User: The target is an HPt domain-containing protein: MSDGGNPREWIAEYIPDLEQRMNAFAVEAMEMDEELKEAFCSELALQSGELEAGLRDNDHERIRRAAHSIKGMGGTIGLPEISVLAEEIGSCVKEGREERCAELARAFIQWSRNYTGQGS

The starting nanobody, numbered sequentially along its chain, is: EVQLVESGGGLVQPGGSLRLSCAASGRISIILEMGWFRQAPGQEREFVALIGRYDNNTDYSDSAKGRFTISRDNAKNTVYLQMNSLKPEDTGVYFCAARVLRAGLKYYWGQGTQVTVSS

Computed backbone of the complex, before any changes:
Amino acid sequence: MSDGGNPREWIAEYIPDLEQRMNAFAVEAMEMDEELKEAFCSELALQSGELEAGLRDNDHERIRRAAHSIKGMGGTIGLPEISVLAEEIGSCVKEGREERCAELARAFIQWSRNYTGQGS
Amino acid sequence: EVQLVESGGGLVQPGGSLRLSCAASGRISIILEMGWFRQAPGQEREFVALIGRYDNNTDYSDSAKGRFTISRDNAKNTVYLQMNSLKPEDTGVYFCAARVLRAGLKYYWGQGTQVTVSS
């Protein structure tokens, strides 16, 4: 996730069955002009901020809502691996796996700073 | 902007079914997700179900799971809520909701449609 690298590689380290799970989110990516691309980057940054705030405040519903929004967005922006990661975050919250949830959420937040910064 | 028009509410006996519809118009290309919230008198608006605009990403409240099904028809820019096994506690005003790009966490709301479940 350094200079815009493929997030699939580092997500696979956290989620070994990533390739298998991506099929559920293999929707046709939306064709985007620059304005729409910037709008989606802004939305991703918003949800990353919500995820970070949820972790800080131990607000499980806030984390769940942010993860749900990211899950819906990943395939649309051509990154179904992000949808898988968000699905796992949501599952971890629901199942009370707080350490796993924080680990995945922090990794996403770190990646999203580079991704959205490149879009601004 | 985005405009939302609900229909399908009404009076039904316990155990009955209703299908709500919400048609979106205006700048529909910026819609991220649509769905339903409900509000009983004296209570806050409560999440019921959401569906993504461009995929089948669905979310349901605990009270809706197993009884309600959200779906969409993109050709008509419409989402539906099929409500089965209705109970008196499902009574309330059902609002269509849409979240759009660049509007933060806010929802656009329809005017609401009354659902009343009573014998």
């Amino acid at each position: 996730m350094s200079d815009g690298g493929n997030p699939r590689e580092w997500i696979a380290e956290y989620i070994p069955d990533l390739e298998q799970r991506m099929n559920a989110f293999a929707v046709e990516a939306m064709e985007m002009d620059e304005e729409l691309k910037e709008a989606f980057c802004s939305e991703l940054a918003l949800q990353s901020g919500e995820l970070e705030a949820g972790l800080r405040d131990n607000d499980h519903e806030r984390i769940r809502r942010a993860a749900h929004s990211i899950k819906g967005m990943g395939g649309t922006i051509g990154l179904p691996e992000i949808s898988v990661l968000a699905e796992e975050i949501g599952s971890c919250v629901k199942e009370g796996r707080e350490e796993r949830c924080a680990e995945l959420a922090r990794a996403f937040i770190q990646w999203s700073r580079n991704y959205t910064g490149q879009g601004s | 902007e985005v405009q939302l028009v609900e229909s399908g509410g009404g009076l039904v006996q316990p155990g009955g079914s209703l299908r709500l519809s919400c048609a979106a118009s205006g700048r529909i290309s910026i819609i991220l997700e649509m769905g339903w919230f409900r509000q009983a008198p004296g209570q806050e608006r409560e999440f019921v179900a959401l569906i993504g605009r461009y995929d089948n990403n669905t979310d349901y409240s605990d009270s809706a799971k197993g009884r309600f099904t959200i779906s969409r028809d993109n050709a008509k820019n419409t989402v539906y809520l099929q409500m089965n096994s209705l109970k008196p506690e499902d009574t309330g005003v059902y609002f269509c909701a849409a979240r759009v790009l660049r509007a933060g966490l806010k929802y656009y709301w329809g005017q609401g449609t009354q659902v009343t479940v009573s014998s």

All structures and mutation effects here are computed predictions, not measurements.

How do the nanobody mutations G52S and D59L affect complex formation?

Model: Complex formation is predicted to be about the same. In CDR2, D59L gives up a salt bridge to target R64 and instead rests against target R64, R65 and H68, while binder S52 only grazes the surface. The added packing may offset the lost charge pair. The starting design remains the baseline.

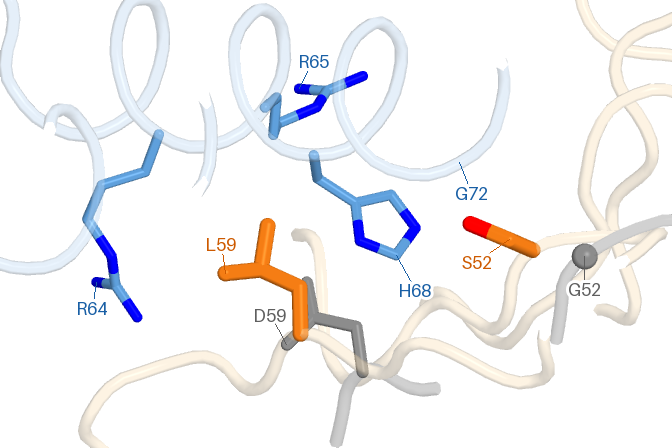
D59L and G52S beside target R64, R65, H68 and G72, with old side chains gray, new ones orange and target residues blue. These views use one predicted model apiece and draw its polar contacts as dashes; only those that persist from model to model count as bonds in the text.

User: Does binding survive N57S and L105G intact?

Model: No, predicted binding weakens sharply. In CDR2, N57 hydrogen-bonds to target K71 and the H68 backbone, whereas serine only leans on K71. In CDR3, L105G removes the side chain lying against target L46 and E50. The nanobody also shifts, and either mutation could be responsible.

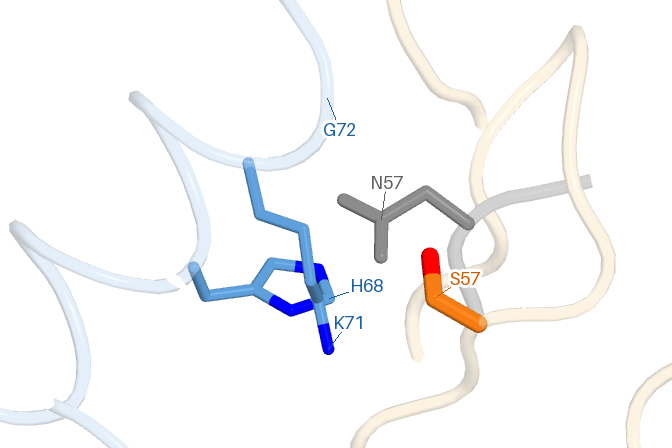
N57S with target H68, K71 and G72.

User: Is Y54F with D55I a gain-of-affinity pair?

Model: Yes, predicted affinity improves, and this candidate becomes the baseline. In CDR2, F54 keeps tyrosine's contact with target M30 and adds F40 and T76. Binder D55 hardly reaches the target, but I55 settles against target F25, K71 and G72. Shedding a hydroxyl and a charge plausibly suits this largely nonpolar patch, though neither mutation can be credited alone.

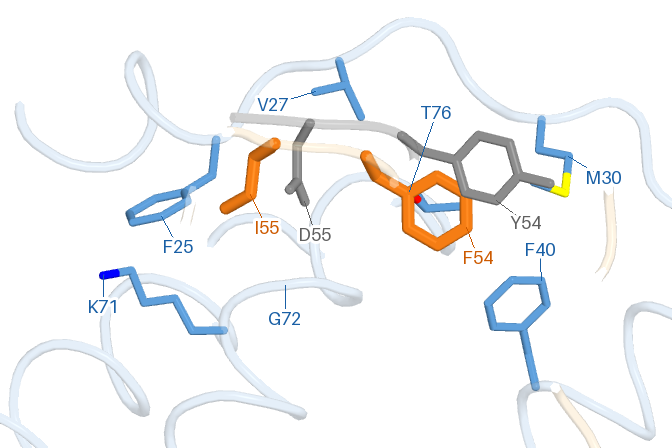
Y54F and D55I among target F25, M30, F40, K71, G72 and T76.

User: Predict the effect of R99Y and Y107W on complex formation.

Model: It is predicted to be disfavoured relative to the new baseline. In CDR3, R99Y replaces a salt bridge to target E43 and a hydrogen bond to S69 with hydrogen bonds to E43 and Q47. Y107W loses a faint contact with target R65. A neutral tyrosine may be a poorer partner for the acidic E43, but the two effects are not separated.

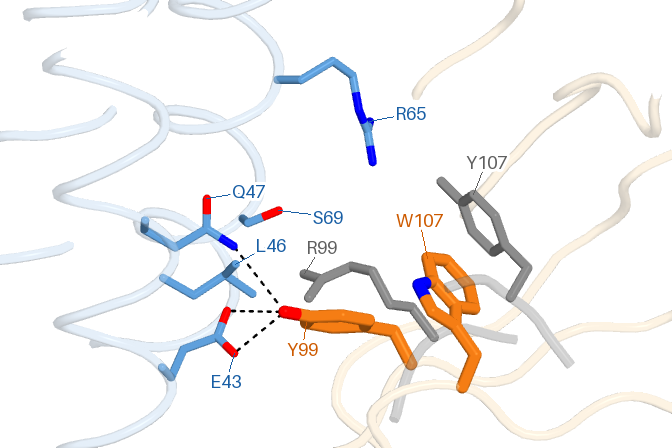
R99Y and Y107W near target E43, Q47, R65 and S69.

User: Does binding hold up under N57Q and D59E?

Model: No, it is expected to weaken greatly. Each CDR2 side chain grows by one methylene. Binder Q57 keeps the hydrogen bonds to target H68, while binder E59 retains the salt bridge to target R64, loses the one to R65 and gains a hydrogen bond to H68. These modest differences do not explain so large a drop.

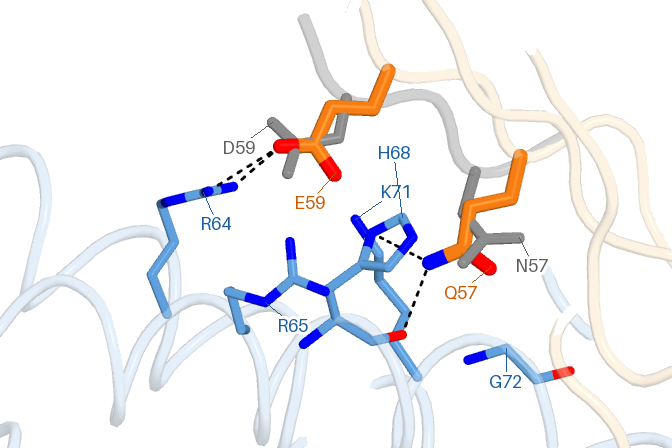
N57Q and D59E alongside target R64, R65, H68 and K71.

User: Do D59G and L105A raise affinity?

Model: No, predicted affinity falls steeply. The mutations remove the CDR2 carboxylate that pairs with target R64 and R65, and shorten the CDR3 leucine that meets target L46 and E50. Trimming both sites may leave too little support, but this candidate cannot be placed reliably on the target, so its contacts are unknown.

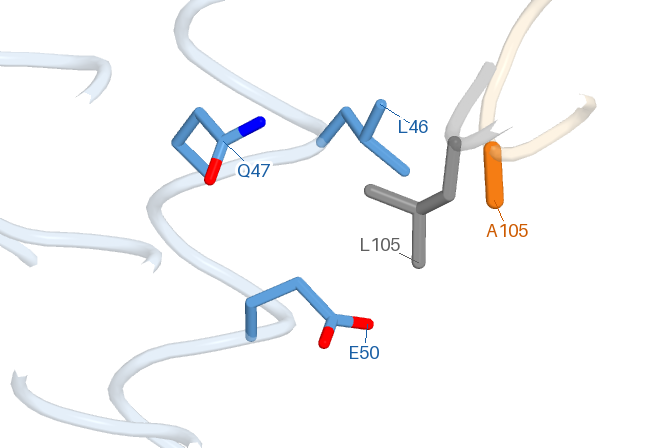
L105A with target L46, Q47 and E50.

User: What do L50Y and N57M do to complex formation?

Model: It is predicted to be strongly disfavoured. In CDR2, Y50 only brushes target R65, as leucine does. Binder M57 lies against target H68, K71 and G72 but lacks asparagine's hydrogen bonds to H68, and binder R99 loses its bond to target S69. Those polar losses may contribute.

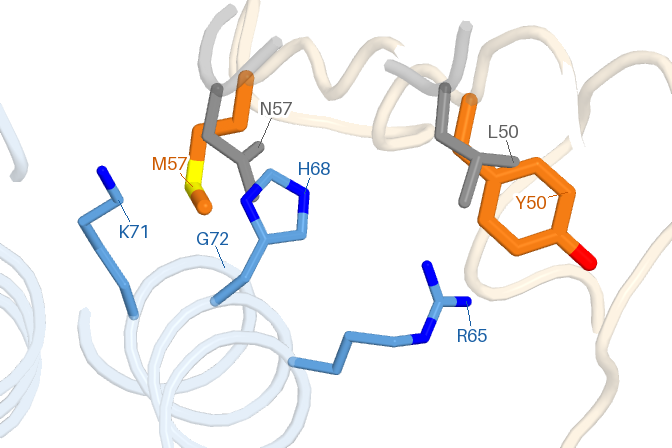
N57M and L50Y near target R65, H68, K71 and G72.

User: Is binding preserved with N57S and R102G?

Model: No, modelled binding is much weaker. Binder S57 loses the hydrogen bonds to target H68 and makes only glancing contact, while R102G in CDR3 removes packing against target A39. Binder F54 also parts from target F40. The smaller side chains probably loosen the fit of both loops.

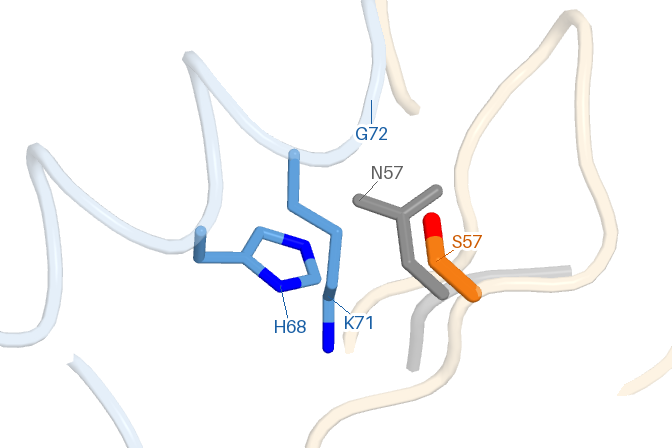
N57S beside target H68, K71 and G72.

User: Is there an affinity gain from T58S and D59N?

Model: No, computed affinity drops a long way. Binder position 58 in CDR2 skims target H68 with either residue. Binder N59 stays against H68, but its neutral amide cannot form salt bridges with target R64 and R65. Losing the charge without gaining packing is a plausible cause, although T58S may contribute.

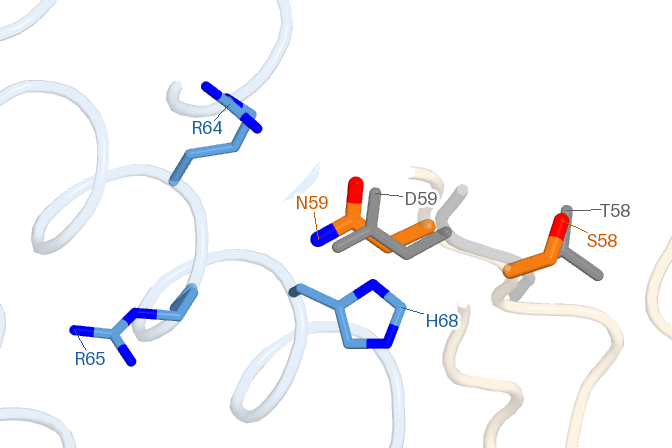
D59N and T58S with target R64, R65 and H68.

User: Predict how L32S and L50D affect complex formation.

Model: It is predicted to be disfavoured. Binder position 50 goes from marginal contact to a salt bridge with target R65 and a hydrogen bond with H68. However, L32S in CDR1 gives up most of its contact with target E43, and binder R99 loses its bond to target S69. The new polar contacts may not repay those losses and the cost of stripping water from a carboxylate.

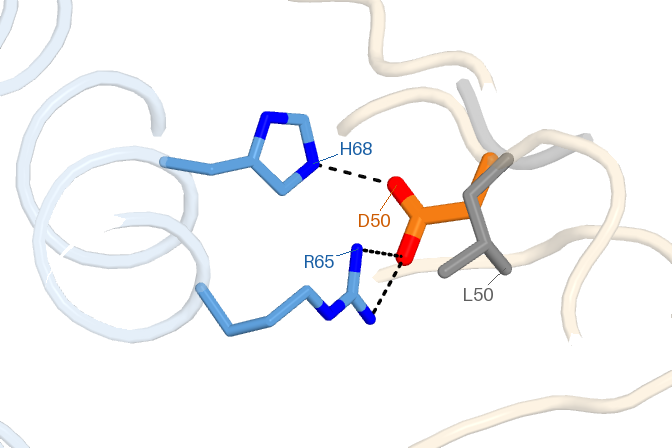
L50D with target R65 and H68.

User: Does binding come through L50F and G104D intact?

Model: No, it is predicted to weaken. Binder L50 and G104, the latter in CDR3, lightly touch target R65 and L46 respectively, and neither replacement holds a consistent contact. The nanobody repositions, separating its F54 from target M30 and F40. That disruption may outweigh new contacts, including a salt bridge from binder K106 to target E43.

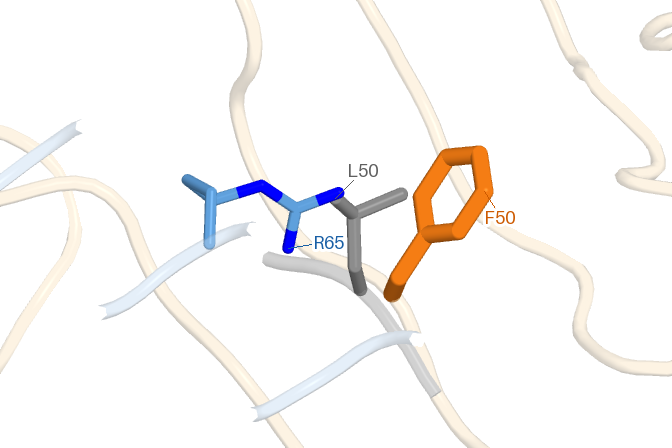
L50F near target R65.

User: Does pairing L50F with D59L increase affinity?

Model: Yes, modelled affinity improves, and both mutations join the baseline. Binder L59 trades salt bridges for packing across target R64, R65 and H68, while binder F50 just grazes H68. Hydrogen bonds also appear from binder E33 to target H68 and S69, and from the binder's Y60 backbone to target R64.

Arginine has a hydrocarbon stem as well as a charged tip, which may explain why leucine fits. Context seems to matter, since each mutation brings no gain in its earlier pairing.

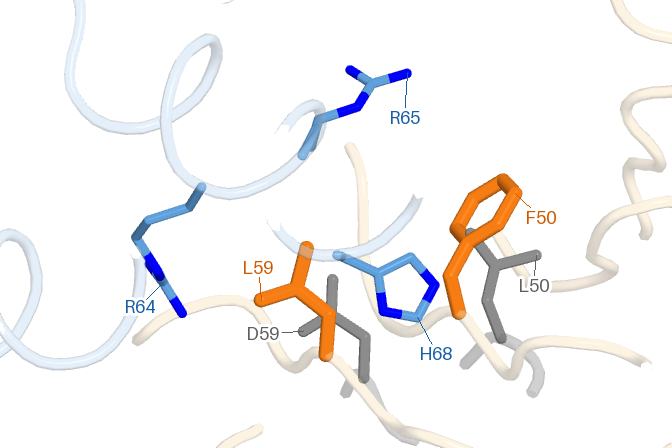
D59L and L50F beside target R64, R65 and H68.

User: How does complex formation respond to N57Y and L59N?

Model: It is predicted to be heavily disfavoured. The mutations replace the amide that hydrogen-bonds to target H68 with a bulky ring, and the leucine covering target R64, R65 and H68 with a polar group. Both may disturb the fit of CDR2, but no dependable arrangement of the complex emerges to show how.

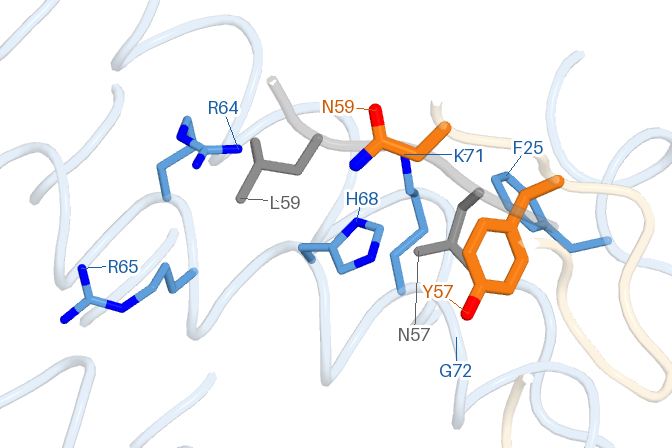
N57Y and L59N among target R64, R65, H68, K71 and G72.

User: Does binding survive G52S together with N57S?

Model: Yes, it is predicted to stay about the same, and the baseline is kept. Binder S52 remains at the fringe of target H68 and G72. Here S57 hydrogen-bonds to target H68 and K71, which it fails to do in the earlier N57S candidates. Serine may therefore stand in for asparagine when its surroundings let it make those bonds.

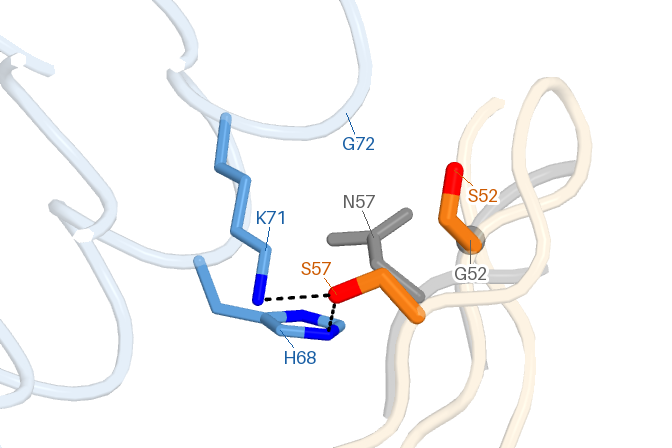
N57S and G52S with target H68, K71 and G72.

User: Are I55Y and L59Y gain-of-affinity mutations?

Model: No, together they greatly reduce predicted affinity. Both tyrosines keep the earlier packing partners. Binder Y55 adds target V27 and G75, with hydrogen bonds to the G75 and T76 backbone, and binder Y59 bonds to target E61. However, binder E33 and Y60 lose their bonds to target S69 and R64 respectively. The larger rings may strain the fit, though the contacts do not account for the size of the loss.

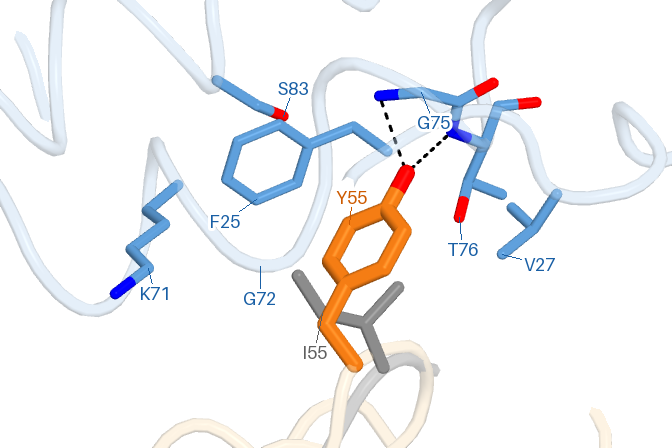
I55Y among target F25, V27, K71, G72, G75 and T76.

User: Predict the outcome of F50L and K106R for complex formation.

Model: Complex formation is predicted to be favoured, making this candidate the baseline. The restored binder L50 sits against target H68, which phenylalanine scarcely reaches, and framework F37 gains contact with target R65. Neither lysine nor arginine at CDR3 position 106 engages the target consistently. Leucine may fit better beside binder L59, but an indirect effect of K106R is also possible.

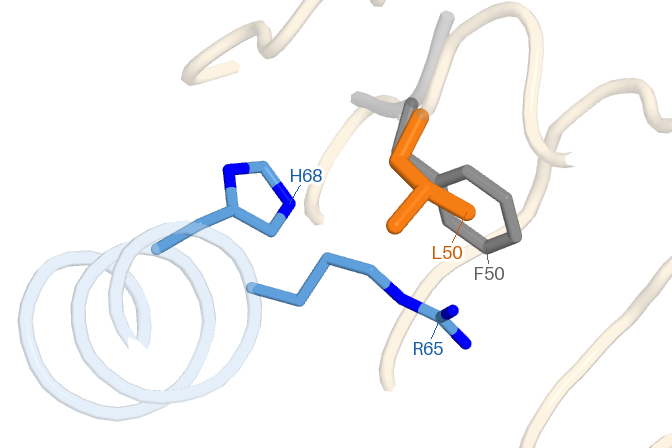
F50L with target R65 and H68.

User: Which design is best overall, and what does this target want from a binder?

Model: The best carries Y54F, D55I, D59L and K106R, and is predicted to bind far better than the start, with a confidently modelled interface: EVQLVESGGGLVQPGGSLRLSCAASGRISIILEMGWFRQAPGQEREFVALIGRFINNTLYSDSAKGRFTISRDNAKNTVYLQMNSLKPEDTGVYFCAARVLRAGLRYYWGQGTQVTVSS

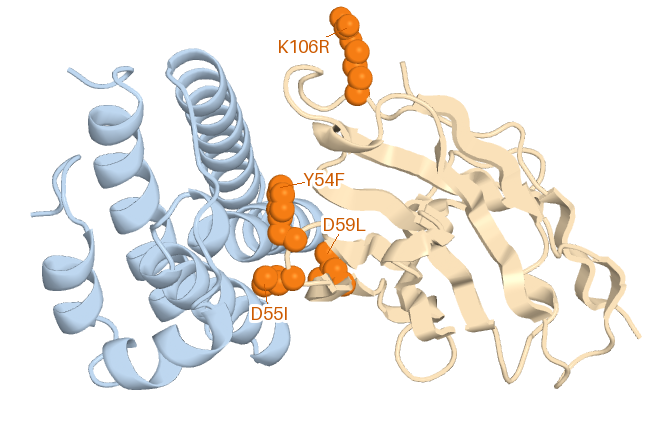
The whole final complex, with the target pale blue, the nanobody pale orange and side chains that differ from the start as orange spheres.

The predictions favour a CDR2 with nonpolar side chains around a small hydrogen-bonding one. Binder F54 covers target M30, F40 and T76, binder I55 meets target F25 and G72, and binder L50 and L59 lie against target H68, with L59 also spanning R64 and R65. Binder N57 hydrogen-bonds to target H68, and serine substitutes in only one setting.

Around that core, they favour keeping the binder's positive R99 and nonpolar L32 against target E43, its E33 bonded to target H68 and S69, its L101 and R102 on target A39, and its L105 on target L46 and E50. Framework F37 and F47 add aromatic packing on target R65.

Because the mutations come in pairs, the cautions are tentative. The predictions argue against longer or bulkier residues at binder position 57, against glycine, asparagine, glutamate or tyrosine at 59, against tyrosine at 55 or 99, and against shortening L32, R102 or L105. They favour close packing that preserves the hydrogen bonds around target H68 and S69 over simply adding contacts.